# Substitutions in a minibinder against an archaeal DUF2551 protein

Target, a DUF2551 domain-containing protein from Archaea: MIKYLGRDESGIRKVVLNLFLTGDKFTTGEVYEFLDSGEFEVSYRGVSAMVGLMNTRLGILSINVTGDHNVYSLKNTYKTIVGSVLENY

Starting design, a 70-residue minibinder: DISLSKYASMSPKEKKKFEKILRKYIIKKYGISEKEAHRILRAIIAVAHELGGNLTLEEGMEAYFESERY

Structure prediction before any mutation:
Amino acid sequence: MIKYLGRDESGIRKVVLNLFLTGDKFTTGEVYEFLDSGEFEVSYRGVSAMVGLMNTRLGILSINVTGDHNVYSLKNTYKTIVGSVLENY
Amino acid sequence: DISLSKYASMSPKEKKKFEKILRKYIIKKYGISEKEAHRILRAIIAVAHELGGNLTLEEGMEAYFESERY
């Protein structure tokens, strides 16, 4: 995770992790709207890919695909370590 | 171009075979390692699910490359 954030020049990945740390569950659309309102230059498909890769590379998110939209949340077992890492960056 | 529209209707066995084909395509066309191609493909499948299967593999790869530029 430190290596993942070390390549985050725009700060977008740090912002997304903080969103999941402070909230509970977010659809891909909710993550997109948050980033778009924060003046990041993003597309819906790009955000979907980014969050999906955060899941497949780090394994820290849970994904629910039973509904019309993917719903992501931070796994409870990673909340403390994510919080600690974000405070040091 | 390879459409992902039928992926959701595939059996588990069909999905595994299709995923192998897609991974080989990613490795060959983009020069990506097998391990990373697996991770990227899993993310692209999630993107396709979000869009109701209305995504091609090339469109998924474009989304991946865009996300890497963020």

## The site

The site centred on a helical stretch of the target from Tyr44 to Arg57. On one side lay target Thr28 and the strand residues Val65, His69 and Asn70, and on the other Ser10, Ile12, Arg13, Val42 and Ser43. The binder's helix 2 ran from target Arg57 towards the strands, while helix 3 and the terminal Tyr70 covered the opposite flank. All structures and changes in binding here came from computation, and none from experiment.

Each mutant was built on and compared with the current lead, the best design up to that point, which at first was the starting design.

## Helix 3 and its neighbours

Binder Ser67 to Leu, in helix 3, ranked far lower than the current lead. The serine had rested against target Ala49 and Met50, with its backbone hydrogen-bonded to target Arg13. The mutant could not be placed reliably on the target, perhaps because a branched leucine needed more room than this close approach of helices allowed. It was dropped.

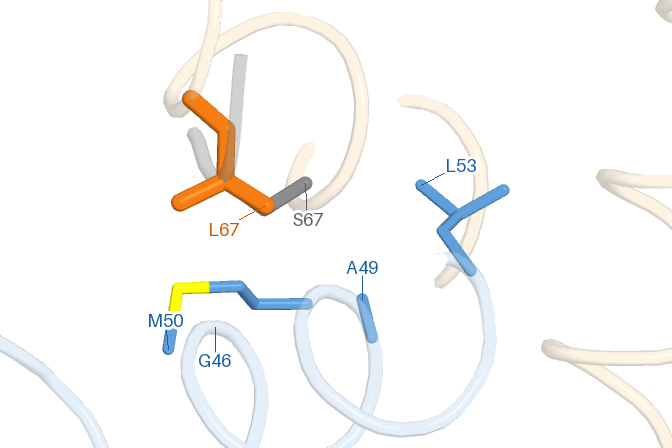
Binder Ser67 to Leu, overlaid on the earlier pose, with the old side chain gray, the new one orange, and target Gly46, Ala49, Met50 and Leu53 blue. Only one of the repeated predictions is pictured each time, with dashes for its possible hydrogen bonds; the text goes by what most predictions agree on, which may be fewer bonds.

Binder Leu55 to Glu together with Ser67 to Tyr was predicted to be very harmful and was not kept. Leu55, in a loop, had lain against target Arg45, and the mutant gave no dependable binding geometry. Glutamate can pair with arginine, but any such gain may have been overwhelmed by an aromatic ring crowding target Ala49 and Met50. The two effects could not be separated.

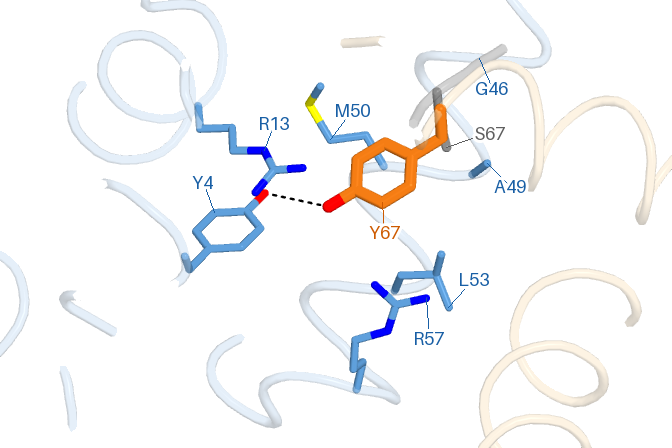
Binder Ser67 to Tyr, with target residues including Arg13, Ala49, Met50 and Leu53.

The mutant combining binder Val47 to Tyr and Tyr70 to Leu ranked lower, leaving the current lead in place. In helix 2, Val47 had touched target Ser48 and Ala49, whereas the tyrosine met Tyr44, Arg45 and Ser48. Leu70 lay against target Ile12 and Met50, but gave up the old contacts with Val42 and Gly46 and the hydrogen bonds to Ser10 and the Ser43 backbone. Binder His49 also lost its hydrogen bond to target Asn70. New salt bridges from binder Glu62 and Glu66 to target Arg45 apparently did not compensate.

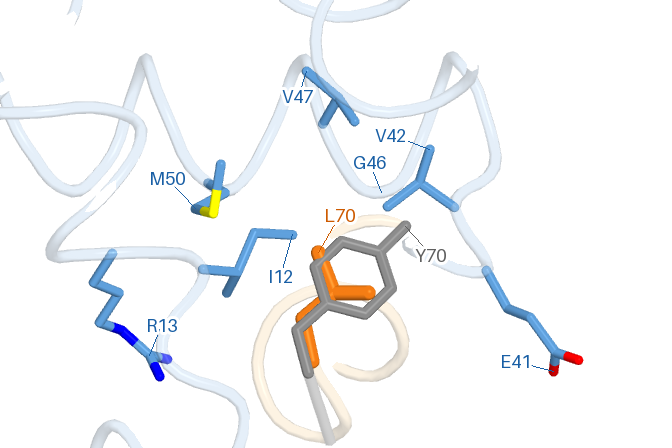
Binder Tyr70 to Leu, with target residues including Ile12, Val42, Gly46 and Met50.

Binder Ser67 to Asn was far inferior by the score and was set aside. Asparagine still touched target Ala49 and Met50, but the backbone hydrogen bond to target Arg13 disappeared. Further away, binder Val47 left target Ala49, and binder Glu50 left target Thr28. Since a polar replacement had now fared poorly alongside a hydrophobic one, size seemed the likelier constraint at position 67.

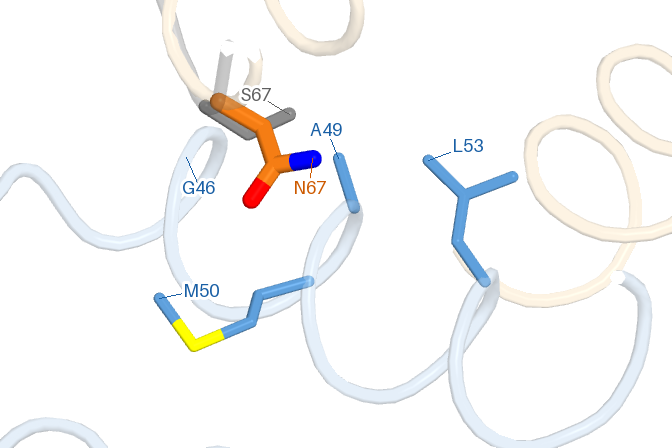
Binder Ser67 to Asn beside target Gly46, Ala49, Met50 and Leu53.

Pairing binder Glu50 to Ala with Tyr64 to Gln gave a mutant that ranked far lower. Glu50, in helix 2, had hydrogen-bonded to target Thr28, Tyr44 and the Asn70 backbone, while Tyr64, in helix 3, had covered target Leu53. No trustworthy complex emerged. Removing polar bonds from one helix and aromatic packing from the other may have been too much, though neither could be blamed alone. Both substitutions were discarded.

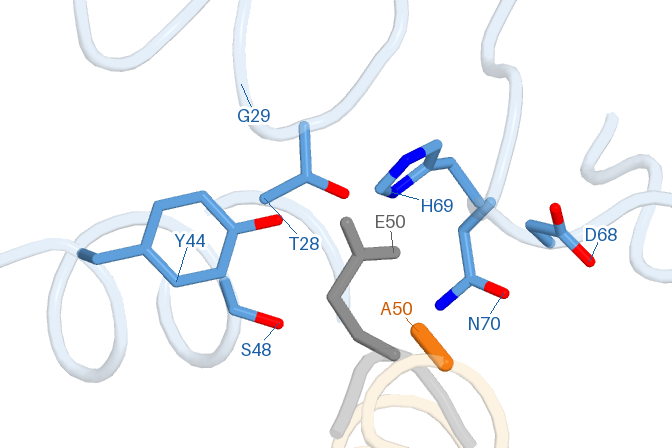
Binder Glu50 to Ala, overlaid on the earlier pose, near target Thr28, Tyr44, His69 and Asn70.

## The binder's C-terminal end

Binder Glu66 to Thr, in helix 3, was predicted to be strongly harmful and went no further. Glutamate had hydrogen-bonded to the side chain and backbone of target Ser43, while threonine, probably too short to reach, held no lasting contact. The binder shifted, gaining backbone hydrogen bonds to target Arg45 and Arg57. In exchange it lost the salt bridge from its Glu36 to target Arg57 and the hold of its Arg39 on target Thr56.

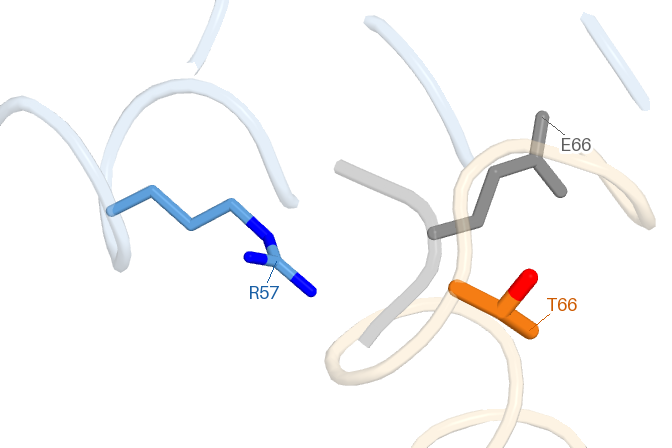
Binder Glu66 to Thr, with the old binder overlaid on the new pose and target Arg57 drawn.

With binder Ala63 to Gln, the design ranked far lower, so alanine stayed. Its methyl group, on helix 3, had sat against target Arg45. The mutant's position on the target was uncertain, which suggested that a long polar side chain did not fit there.

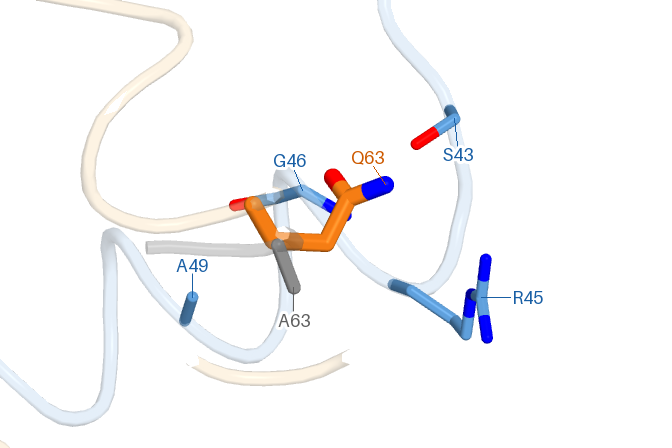
Binder Ala63 to Gln, overlaid on the earlier pose, beside target Ser43, Arg45, Gly46 and Ala49.

Binder Glu68 to Trp, also in helix 3, was inferior by the score and was not adopted. A salt bridge with target Arg57 gave way to packing against target Tyr4, Arg7, Arg13 and Arg57, and binder Glu50 stopped packing against target Thr28. This arginine-rich patch seemed better served by a complementary charge than by a broad ring.

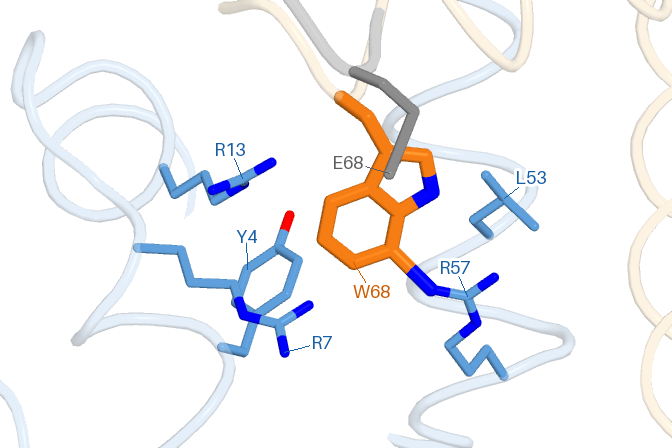
Binder Glu68 to Trp among target Tyr4, Arg7, Arg13, Leu53 and Arg57.

Changing binder Tyr70 to Ser was predicted to be very harmful, and the current lead stood. Tyrosine had combined packing against target Ile12, Val42 and Gly46 with hydrogen bonds to Ser10 and the Ser43 backbone. Serine only grazed target Arg7. The binder moved, and its Glu36 and Arg39 again lost their bonds to target Arg57 and Thr56, suggesting that the terminal ring helped hold the whole interface in register.

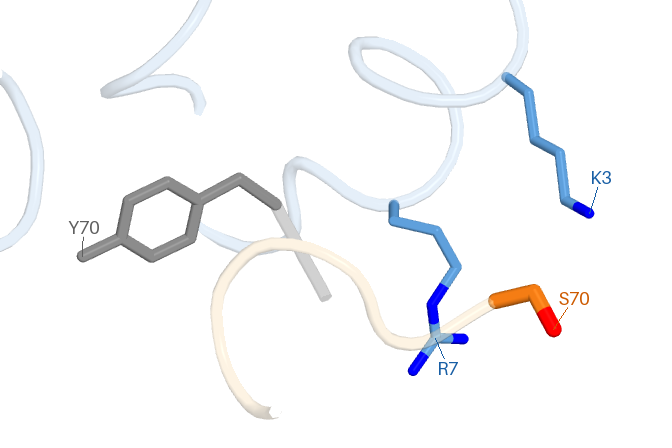
Binder Tyr70 to Ser, with the old binder overlaid on the new pose and target Lys3 and Arg7 drawn.

## Helix 2 and the N-terminus

Binder Ile40 to Tyr, in helix 2, ranked far lower and was rejected. Isoleucine had scarcely reached target Leu53, whereas tyrosine packed against it and hydrogen-bonded to target Arg57. Helix 3 gained contacts too, but binder Ala43, Val47 and His49 lost their packing against target Leu53, Ala49 and Val65, respectively. The added bulk may have levered helix 2 out of its seat.

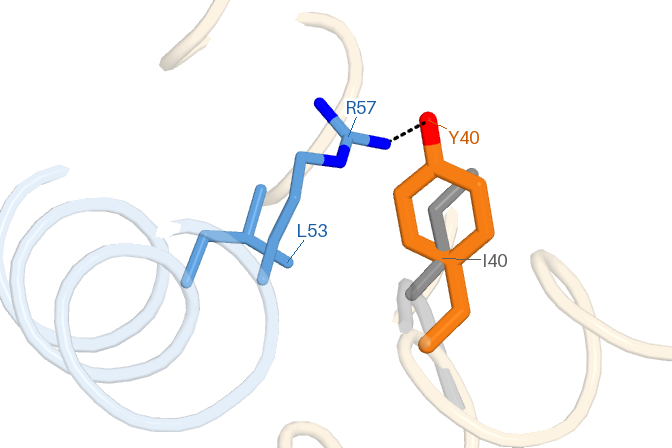
Binder Ile40 to Tyr beside target Leu53 and Arg57.

Binder Asp1 to Ser, at the N-terminus, ranked higher. Neither residue made a persistent contact with the target, so the interface offered no direct explanation. This mutant became the current lead, and Ser1 was carried forward.

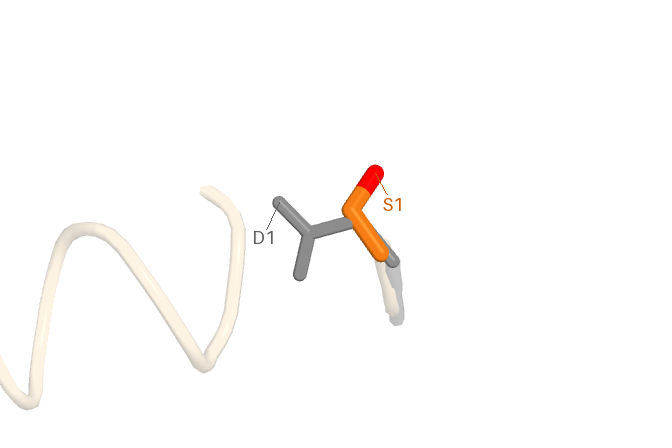
Binder Asp1 to Ser, with no target residue near enough to be drawn.

## Helix 2 along the target's strands and central helix

Binder Glu50 to Thr was superior by the score. In the current lead, glutamate had hydrogen-bonded to target Thr28, Tyr44 and Asn70. Threonine kept only the bond to Tyr44 and packing against Asn70. Next door, binder His49 traded its hydrogen bond to target Asn70 for one to the backbone of target His69. A compact hydroxyl-bearing residue may have let the histidine settle against the strands while still satisfying target Tyr44. Thr50 joined Ser1 in the current lead.

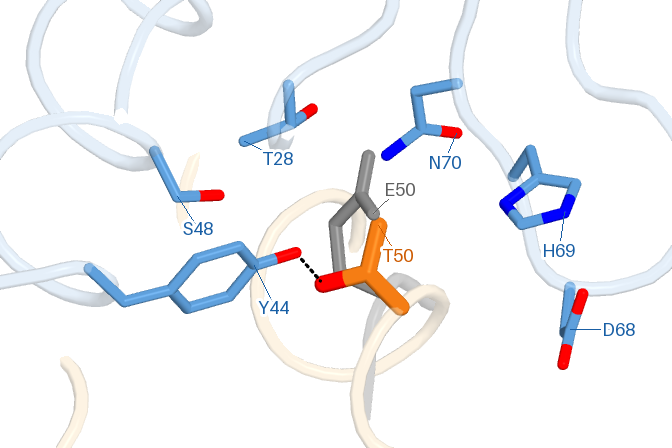
Binder Glu50 to Thr, with target residues including Thr28, Tyr44, His69 and Asn70.

The substitution of binder His49 to Gln was predicted to be highly harmful and was not retained. Histidine had nestled against target Val65, Asp68 and His69 and hydrogen-bonded to the backbone at Gly67 and His69. Glutamine merely brushed target Val65, Asp68 and Asn70. Although an amide can also form hydrogen bonds, the flat, rigid ring probably supplied a fit that it could not.

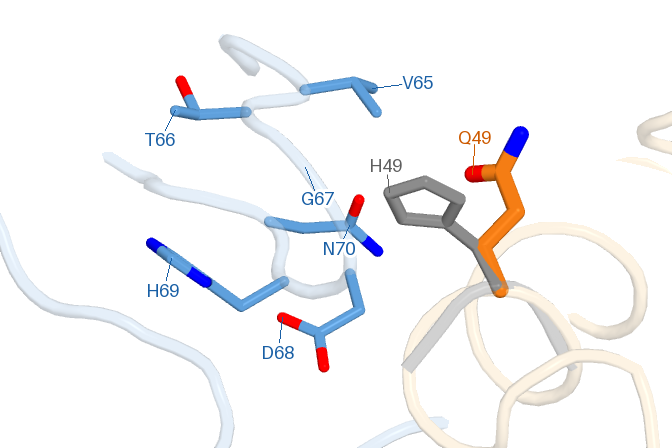
Binder His49 to Gln beside the target segment from Val65 to Asn70.

Binder His49 to Ala with Tyr70 to Phe ranked far lower, and neither was kept. Ala49 made only glancing contact with target Asp68. Phe70 preserved the packing against target Ile12, Val42, Gly46 and Met50 and the backbone bond to Ser10, but without a hydroxyl it lost the bond to the target's Ser43 backbone. The previous mutant made the missing histidine a plausible cause, although the hydroxyl's share remained unknown.

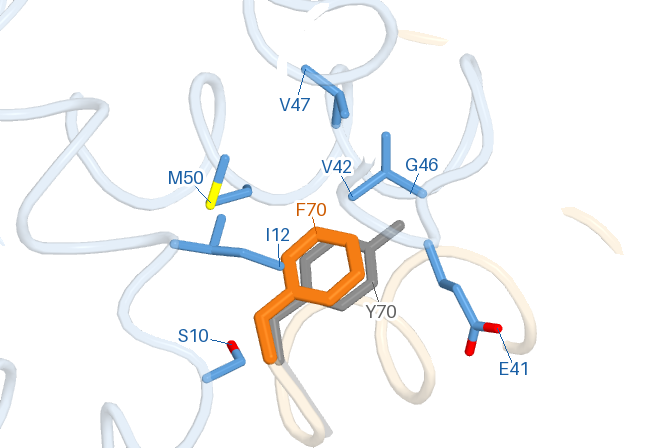
Binder Tyr70 to Phe, with target residues including Ser10, Ile12, Val42, Gly46 and Met50.

A mutant carrying binder Ala43 to His and His49 to Ser was far inferior by the score and was abandoned. Ala43 had fitted closely against target Gly52 and Leu53, and the mutant had no convincing docked arrangement. A ring at position 43 may have clashed with that helix, while serine at 49 was probably too small to replace the histidine's contacts. Either or both could have been responsible.

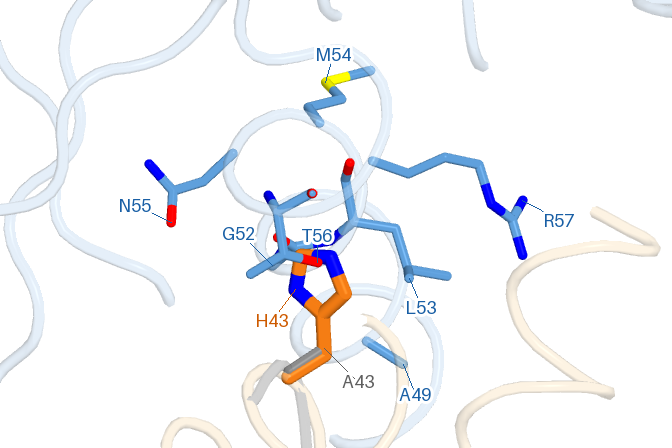
Binder Ala43 to His, overlaid on the earlier pose, near target Gly52, Leu53, Thr56 and Arg57.

Binder Val47 to Ala ranked far lower, so valine remained. It had packed against target Ser48 and Ala49, whereas alanine hardly reached target Ser48 and Asn70. Binder His49 also lost its bond to the backbone of target His69. Together with the earlier double mutant containing tyrosine here, this hinted at a space suited to a modest hydrophobic side chain.

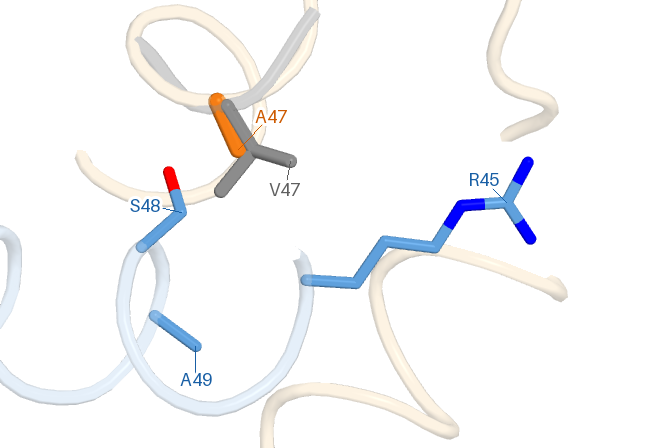
Binder Val47 to Ala beside target Arg45, Ser48 and Ala49.

Binder Ile21 to Glu combined with Arg39 to Tyr was predicted to be helpful. Position 21, in helix 1, had no stable contact with the target before or after. In helix 2, Tyr39 reproduced the arginine's backbone hydrogen bond to target Thr56 and its packing against Thr56 and Arg57. Removing a positive charge beside target Arg57 may have eased repulsion, but the contacts were unchanged and neither substitution was tested alone. Both entered the current lead.

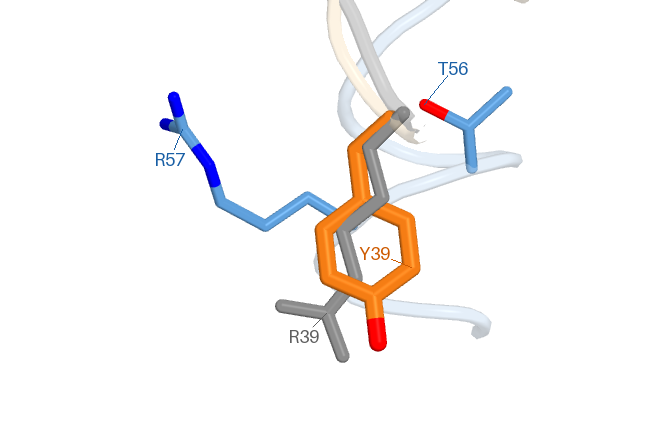
Binder Arg39 to Tyr beside target Thr56 and Arg57.

## The whole interface

The best design overall: SISLSKYASMSPKEKKKFEKELRKYIIKKYGISEKEAHYILRAIIAVAHTLGGNLTLEEGMEAYFESERY

It carried Asp1 to Ser, Ile21 to Glu, Arg39 to Tyr and Glu50 to Thr. It ranked far higher than the starting design, and its interface was predicted with confidence.

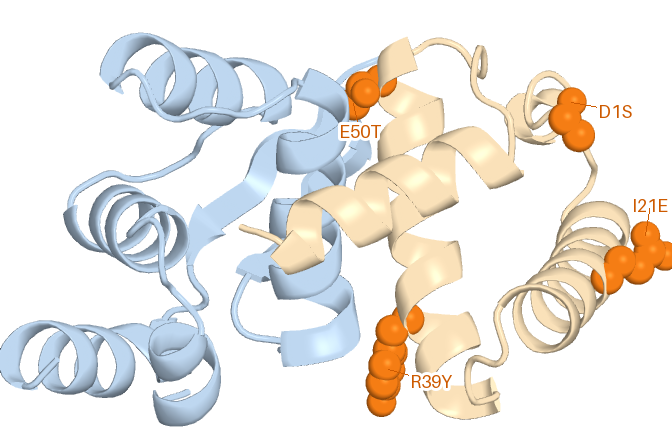
The final complex, with the target pale blue, the binder pale orange, and side chains that differ from the start as orange spheres.

The predictions favored a binder anchored on both flanks of the target's central helix. On one flank, binder His49 supplied a hydrogen-bonding ring against target Val65 to His69, and the short, polar Thr50 was preferred over glutamate beside target Tyr44. On the other, binder Glu66 had the length to reach target Ser43, and binder Tyr70 provided aromatic packing at target Ile12 and Val42. Near target Arg57, the favored design kept acidic Glu36 and Glu68 and accommodated tyrosine at binder positions 39 and 64.

Between the flanks, the predictions favored a close fit, with small residues at binder positions 63 and 67, probably also at 43, and valine at 47. They argued against adding bulk there or at position 40, trimming Val47 or the anchors, and trading the Glu68 salt bridge for a large ring. New contacts generally did not pay when they displaced those that already seated the helices.